The starting design was an antibody Fv set against anthranilate phosphoribosyltransferase from an unclassified Shewanella, possibly just one domain of that protein.

Target sequence: MTELILDGMTINERLFTLGLMEKFDCAIREHDREVAVSLLVKAKLTEAQASETVAVIFQNSEKYGF

Starting design: VH: QVQLQESGPGLVKPSETLSLTCTVSGGSISSRDYGWGWIRQPPGKGLEWIGSILYNGRTYYNPSLKSRVTISVDTSKNQFSLKMNSMTAADTAVYYCARQYLEYVGEGILLPFSYLDYWGQGTLVTVSS VL: QSALTQPPSVSGAPGQRVAISCTGSSADIFARRNVHWYQQLPRTAPKLLIYGNSERPSGVPDRFSGSQSGTSASLVITGLQPEDEADYFCQSLIVHRNIAVFGTGTKVTVL

Predicted starting complex, target first:
Amino acid sequence: MTELILDGMTINERLFTLGLMEKFDCAIREHDREVAVSLLVKAKLTEAQASETVAVIFQNSEKYGF
Amino acid sequence: QVQLQESGPGLVKPSETLSLTCTVSGGSISSRDYGWGWIRQPPGKGLEWIGSILYNGRTYYNPSLKSRVTISVDTSKNQFSLKMNSMTAADTAVYYCARQYLEYVGEGILLPFSYLDYWGQGTLVTVSS
Amino acid sequence: QSALTQPPSVSGAPGQRVAISCTGSSADIFARRNVHWYQQLPRTAPKLLIYGNSERPSGVPDRFSGSQSGTSASLVITGLQPEDEADYFCQSLIVHRNIAVFGTGTKVTVL
Repeated sequence: MTELILDGMTINERLFTLGLMEKFDCAIREHDREVAVSLLVKAKLTEAQASETVAVIFQNSEKYGF
Repeated sequence: QVQLQESGPGLVKPSETLSLTCTVSGGSISSRDYGWGWIRQPPGKGLEWIGSILYNGRTYYNPSLKSRVTISVDTSKNQFSLKMNSMTAADTAVYYCARQYLEYVGEGILLPFSYLDYWGQGTLVTVSS
Repeated sequence: QSALTQPPSVSGAPGQRVAISCTGSSADIFARRNVHWYQQLPRTAPKLLIYGNSERPSGVPDRFSGSQSGTSASLVITGLQPEDEADYFCQSLIVHRNIAVFGTGTKVTVL
């Protein structure tokens, strides 16, 4: 059910829909990779996709608005 | 290099529907990297985003216009279109189509980094009796 | 509908520095603090000038720079040139709804 609802959504749409957006933003700003990855997995990314996403954000956080 | 060209009528009567088409050349409208947007600018005024359609058919609209706007894609013609109902004199503007960059990580994951990197030349639409 | 306010105009002599502010009134509009800038020369389509707050596309001179802090973004033009006389628009995204919002626009006049 959750995966069907999230299908086609952007990462930010998913995080907002699940009420995880503030937690994710906080994890990124604190450089807490484990928490950030776990939240993206809850948003139905694979662990590989979530890890790659967090790494990309850390490489240039200003570009992504962090 | 990608090029975008607006086409459609330059004159629309009040209460009628505007129909515009944007033809994309030098690139595929089906590319997962991009969305396709419509923006308008009344003469001497600022820019107003109307809406966008992404590669997966998902649409997003300016809330102030949403009730009368439809954006669609025809992949066989490499085109996307705007329909706007119930036109009034306030809708007189130059209408632009533009390519919207979408950044991915991994397969199908869409990051919200949506800037408009290529624009059409614009087409003036006048709403007059 | 727009929550991004810019000064209507700024001016400077050639070689001077001008700055254009872009101020949001809603936390939603700056949730990711991600702002883009467009230059519109007279009677032409807008052109992407700065993306992701501070990134310059290929071909944009380094005298154009951008920054963002809190609910405000800034475009700075140093070494002002006559060809910089144009309208400048900021744009942000309400990221959880994917709604693009343009600023009110700023006319730069070179004296």

Nothing was measured: every structure and outcome here was a computational prediction. Numbering runs sequentially along each chain, not by an antibody scheme. Binder residues are marked heavy or light, and all others belong to the target.

Heavy CDR-H3 spanned much of the site, with heavy V105 against helical E52, T53 and V56, and heavy E103 beside K63 and Y64. Heavy R58, heavy Y60 and light N98 converged on E13, while light R32 reached D25. Each round was compared with the template, the best design so far.

Round 1 tried heavy L110F + light R32L. The leucine had rested on T10, while the arginine had hydrogen-bonded to N12, salt-bridged D25 and touched F66. The predicted annotation was affinity-reducing. Heavy F110 still met T10, but light L32 held no stable contact, and light R33 took over D25 and F66. Losing the arginine was a plausible cost, though neither mutation was isolated.

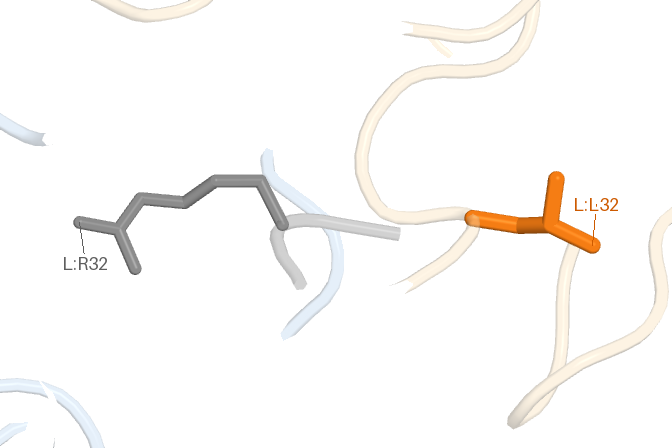
Light R32L, with the old binder overlaid on the new pose, the old side chain gray and the new orange; target residues, blue in other close-ups, were too distant to draw. In every panel, a dashed line is a polar contact in that particular model; the text follows the consensus of the predictions, so the two can differ.

Round 2 tried heavy L110P+P112E, where the leucine had touched T10 and the proline had grazed N12. The computed binding outlook was likely positive, and this became the template. Heavy P110 formed a backbone-to-backbone hydrogen bond with I11, and heavy E112 hydrogen-bonded to N12. Heavy V105 left E52 and gained I57 and Y64, and heavy I109 gained R14. Together, the mutations may have seated the loop more snugly.

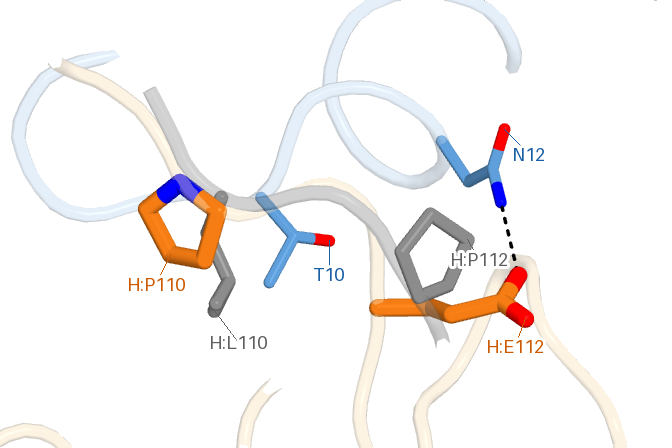
Heavy L110P+P112E with target T10 and N12.

Round 3 made heavy G108D, at a glycine that had brushed Q49. The variant was predicted to bind about as well, and the template stayed. The aspartate hydrogen-bonded to Q49, a gain perhaps cancelled by the cost of stripping water from a carboxylate.

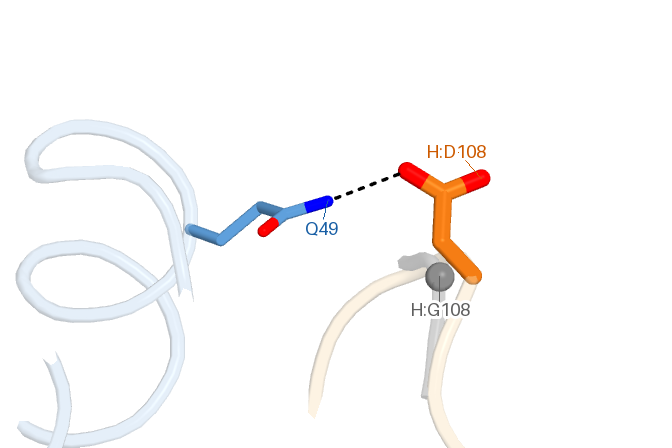
Heavy G108D with target Q49.

Round 4 made heavy E103S, replacing a glutamate that had salt-bridged K63 and leaned on Y64. The predicted annotation was affinity-neutral, and the mutation was not kept. Serine made no lasting contact, suggesting that the salt bridge had contributed little overall.

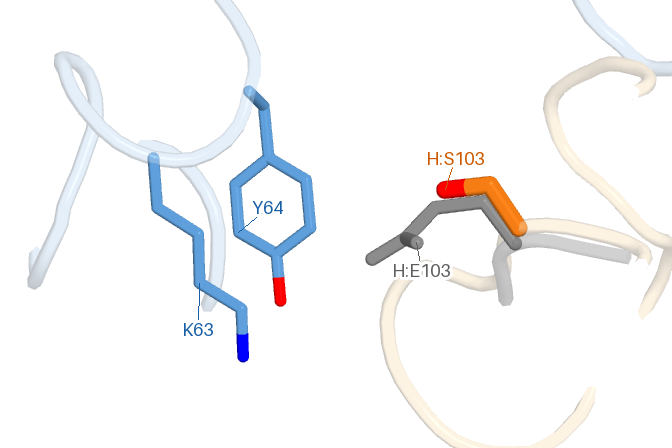
Heavy E103S with target K63 and Y64.

Round 5 made heavy R58W in CDR-H2, where the arginine had lain against G8 and paired with E13. The modelled binding outlook was likely negative. Tryptophan covered D7 and G8 but lost the salt bridge, for which extra contact with the target loop was apparently a poor substitute.

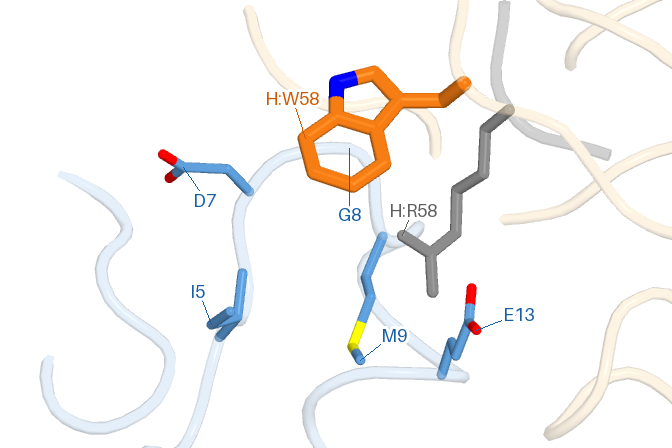
Heavy R58W with target D7, G8, M9 and E13.

Round 6 combined heavy I109S + light V95F. The isoleucine had nestled among T10, I11, R14 and L45, and the valine had touched N12. This variant was predicted to bind far worse. It could not be placed reliably, so no new contacts could be read. Lost hydrophobic packing, crowding near N12, or both might have been responsible.

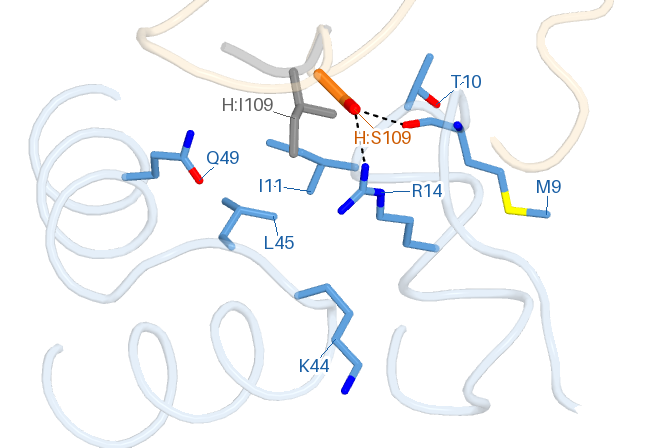
Heavy I109S with target residues including T10, I11, R14 and L45.

Round 7 combined heavy L111I + light N98D. The leucine had contacted I11, N12 and Y64, with a backbone bond to N12, and the asparagine had hydrogen-bonded to T10 and E13. The predicted annotation was strongly affinity-reducing. Heavy I111 kept I11 and the backbone bond but lost Y64, while light D98 kept T10 but put a negative charge beside E13. Either the reduced packing or the repulsion could have contributed.

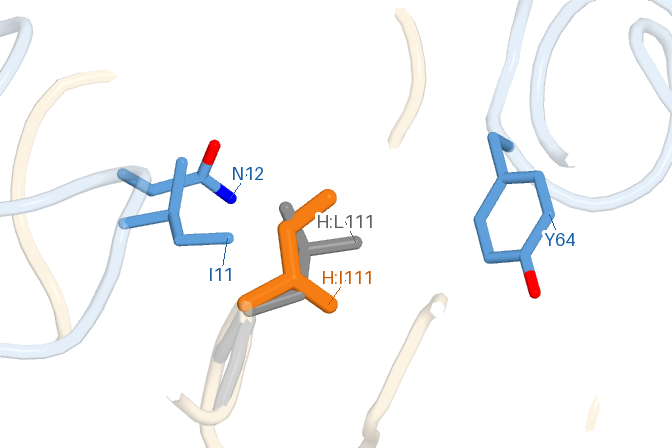
Heavy L111I with target I11, N12 and Y64.

Round 8 made heavy Y104L, at a tyrosine in only glancing contact with Y64. The computed binding outlook was likely negative. Leucine found no stable partner, and heavy V105 lost I57. The ring may have helped position its neighbour.

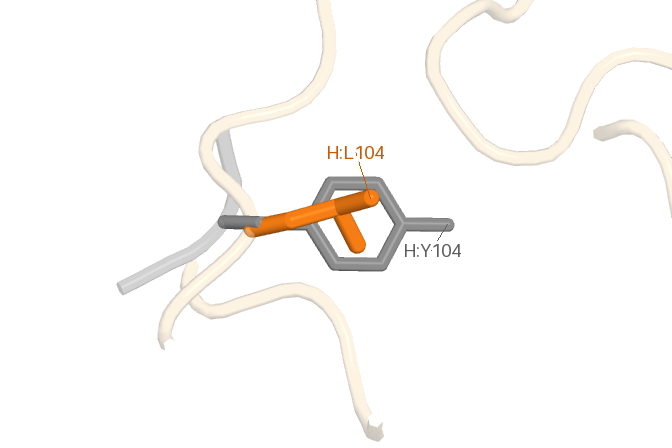
Heavy Y104L, with no target residue near enough to draw.

Round 9 made heavy P110Y, where the proline's backbone had bonded to that of I11. The variant was expected to bind far worse. Tyrosine preserved the bond and touched T10, and hydrogen bonds appeared elsewhere, but heavy V105 lost T53, V56 and I57. Proline's rigidity probably favored a loop shape that held the valine against that helix.

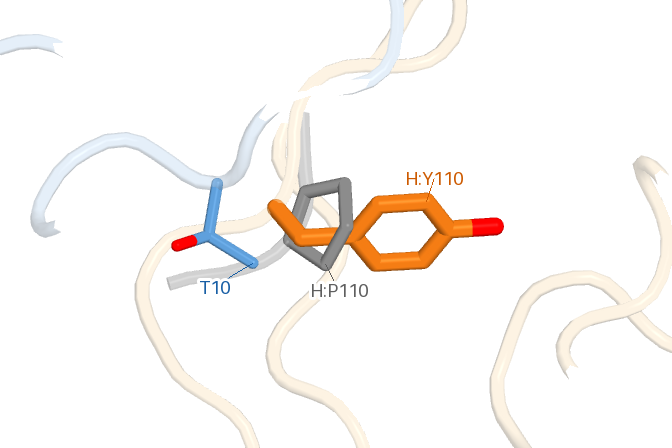
Heavy P110Y with target T10.

Round 10 made heavy V105Y, at a valine surrounded by T53, V56, I57 and Y64. The predicted annotation was strongly affinity-reducing. Tyrosine retained only V56, presumably because its ring was too large for this mostly nonpolar niche.

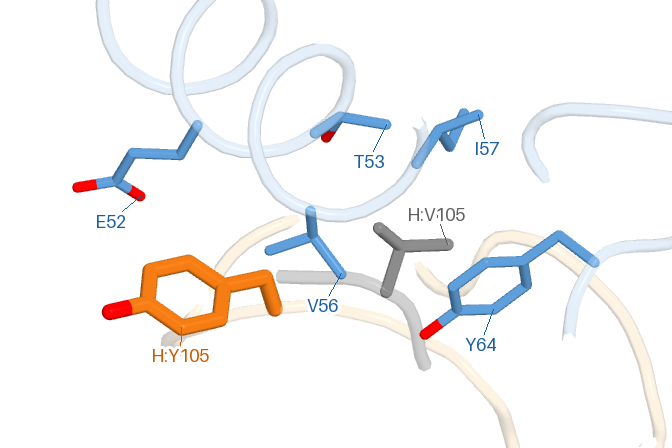
Heavy V105Y with target E52, T53, V56, I57 and Y64.

Round 11 made heavy I109R, replacing the side chain lodged among T10, I11, R14 and L45. The modelled binding outlook was strongly negative. No dependable pose emerged, but a long, positively charged side chain would plausibly fit badly beside R14 and the hydrophobic I11 and L45.

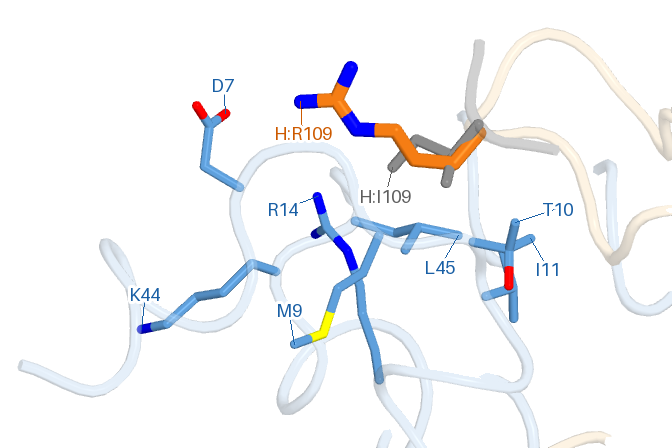
Heavy I109R with target residues including T10, I11, R14 and L45.

Round 12 tried heavy P110F+E112H, at residues that had hydrogen-bonded to I11 and N12 respectively. The variant was predicted to bind far worse. Both bonds survived and phenylalanine touched T10, yet heavy I109 lost T10 and R14, and heavy E103 lost its bridge to K63. The pair seemed to disturb the loop beyond the mutated sites.

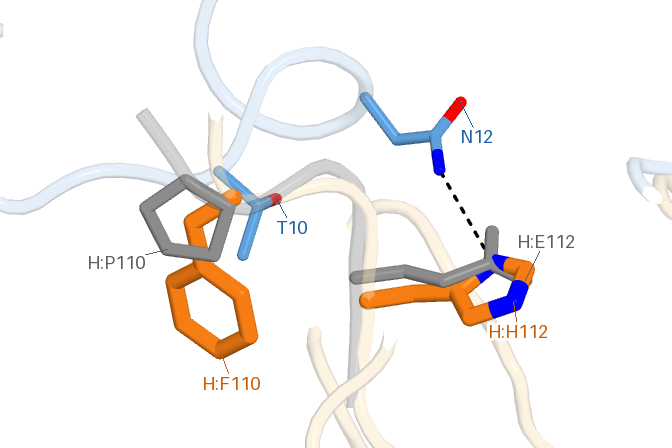
Heavy P110F+E112H with target T10 and N12.

Round 13 made heavy F113P, at a phenylalanine with no persistent target contact in the template. The predicted annotation was affinity-enhancing, and the mutation was carried forward. Proline only skimmed T10, while the backbone of heavy E107 gained a hydrogen bond to E52. Direct contact explained little, and a stiffer loop was one possible reason.

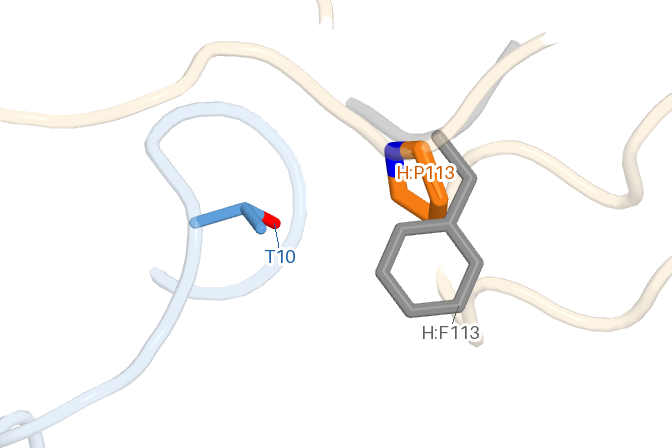
Heavy F113P with target T10.

Round 14 made heavy E103L, at the glutamate paired with K63. The computed binding outlook was likely positive, and this became the template. Leucine gave up the salt bridge and settled against Y64. Since serine had been neutral here, the benefit probably came from nonpolar contact with the ring rather than simply from removing the charge.

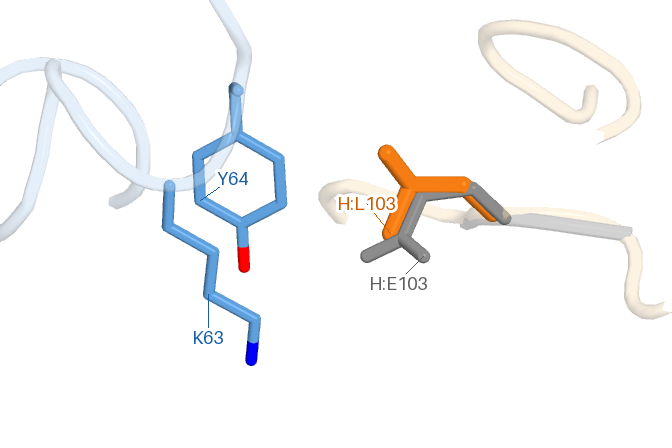
Heavy E103L with target K63 and Y64.

Round 15 made light R32E, where the arginine had bonded to N12, bridged D25 and touched F66. The variant was expected to bind far worse. Its pose was too uncertain to interpret, but charge reversal would likely have turned attraction to D25 into repulsion.

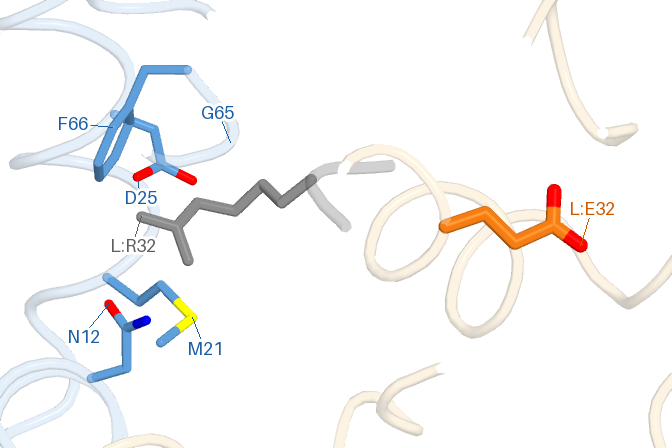
Light R32E, overlaid on the earlier design's pose, with target N12, M21, D25, G65 and F66.

Round 16 made heavy Y104M, at the tyrosine that just reached Y64. The predicted annotation was affinity-reducing. Methionine also grazed Y64, but heavy V105 lost I57 and heavy I109 lost R14. As with leucine, this suggested that the tyrosine supported the loop's shape.

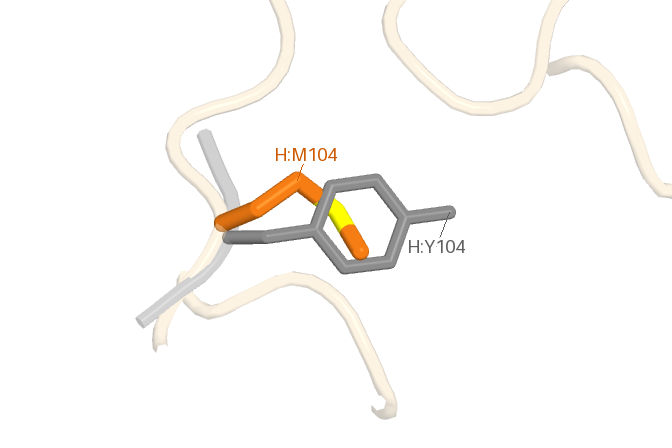
Heavy Y104M, with no target residue within drawing range.

Round 17 made light N98Q, at the asparagine hydrogen-bonded to T10 and E13. The modelled binding outlook was likely neutral, and the template stayed. Glutamine kept the T10 bond and lay against both residues without bonding to E13. A longer uncharged amide thus appeared acceptable.

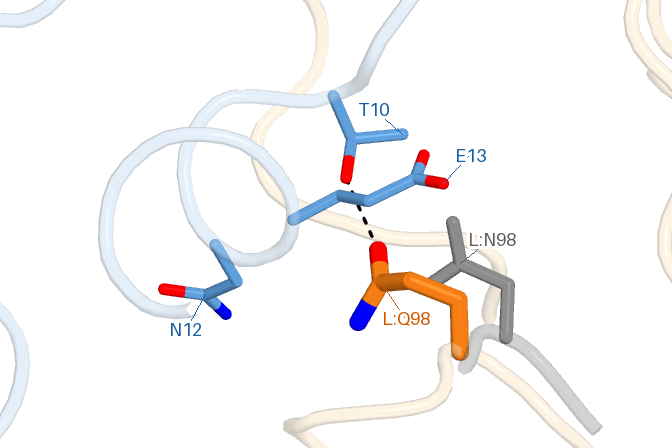
Light N98Q with target T10, N12 and E13.

Round 18 made heavy G106P, at a glycine in faint contact with E52 and T53. The variant was predicted to bind far worse. Proline pressed against E52 and V56, while heavy V105 lost V56. This part of the loop may have needed glycine's small size or backbone freedom.

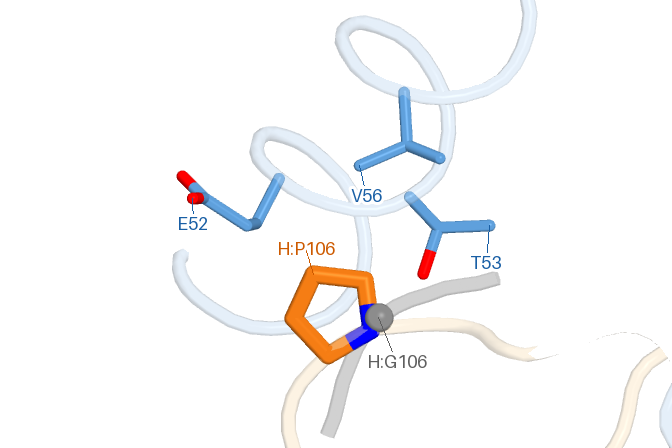
Heavy G106P with target E52, T53 and V56.

The best design overall was the round 14 template, carrying heavy E103L+L110P+P112E+F113P with an unchanged light chain. It was predicted to bind far better than the start, and its interface was modelled with confidence.

Final design: VH: QVQLQESGPGLVKPSETLSLTCTVSGGSISSRDYGWGWIRQPPGKGLEWIGSILYNGRTYYNPSLKSRVTISVDTSKNQFSLKMNSMTAADTAVYYCARQYLLYVGEGIPLEPSYLDYWGQGTLVTVSS VL: QSALTQPPSVSGAPGQRVAISCTGSSADIFARRNVHWYQQLPRTAPKLLIYGNSERPSGVPDRFSGSQSGTSASLVITGLQPEDEADYFCQSLIVHRNIAVFGTGTKVTVL

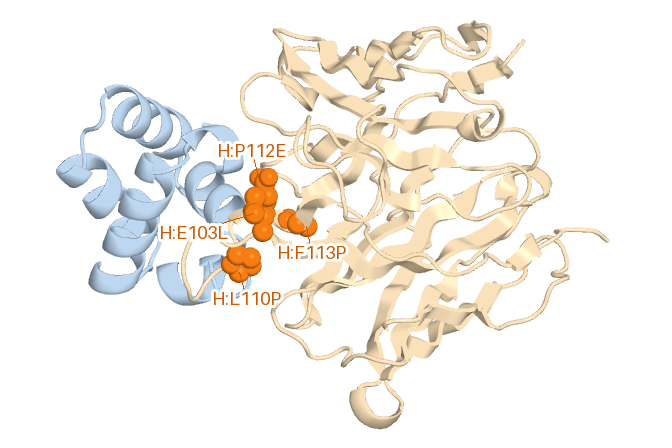
The final complex, with the target pale blue, the binder pale orange and side chains that differ from the start as orange spheres.

Overall, the predictions favored a heavy CDR-H3 presenting well-fitted aliphatic side chains: heavy V105 among T53, V56, I57 and Y64, heavy I109 among T10, I11, R14 and L45, and heavy L103 and heavy L111 against Y64. Around these they favored residues that seemed to shape the loop, namely heavy Y104, heavy G106, heavy P113 and heavy P110, the last introduced together with heavy E112 and its bond to N12. The acidic E13 and D25 were best met by positive charges, heavy R58 and light R32, with a neutral amide at light 98.

The predictions disfavored aromatic bulk at heavy 105 or heavy 110, proline at heavy 106, arginine at heavy 109, and acids facing D25 or, less certainly, E13. Extra hydrogen bonds offered no predicted rescue when the loop's hydrophobic packing was lost.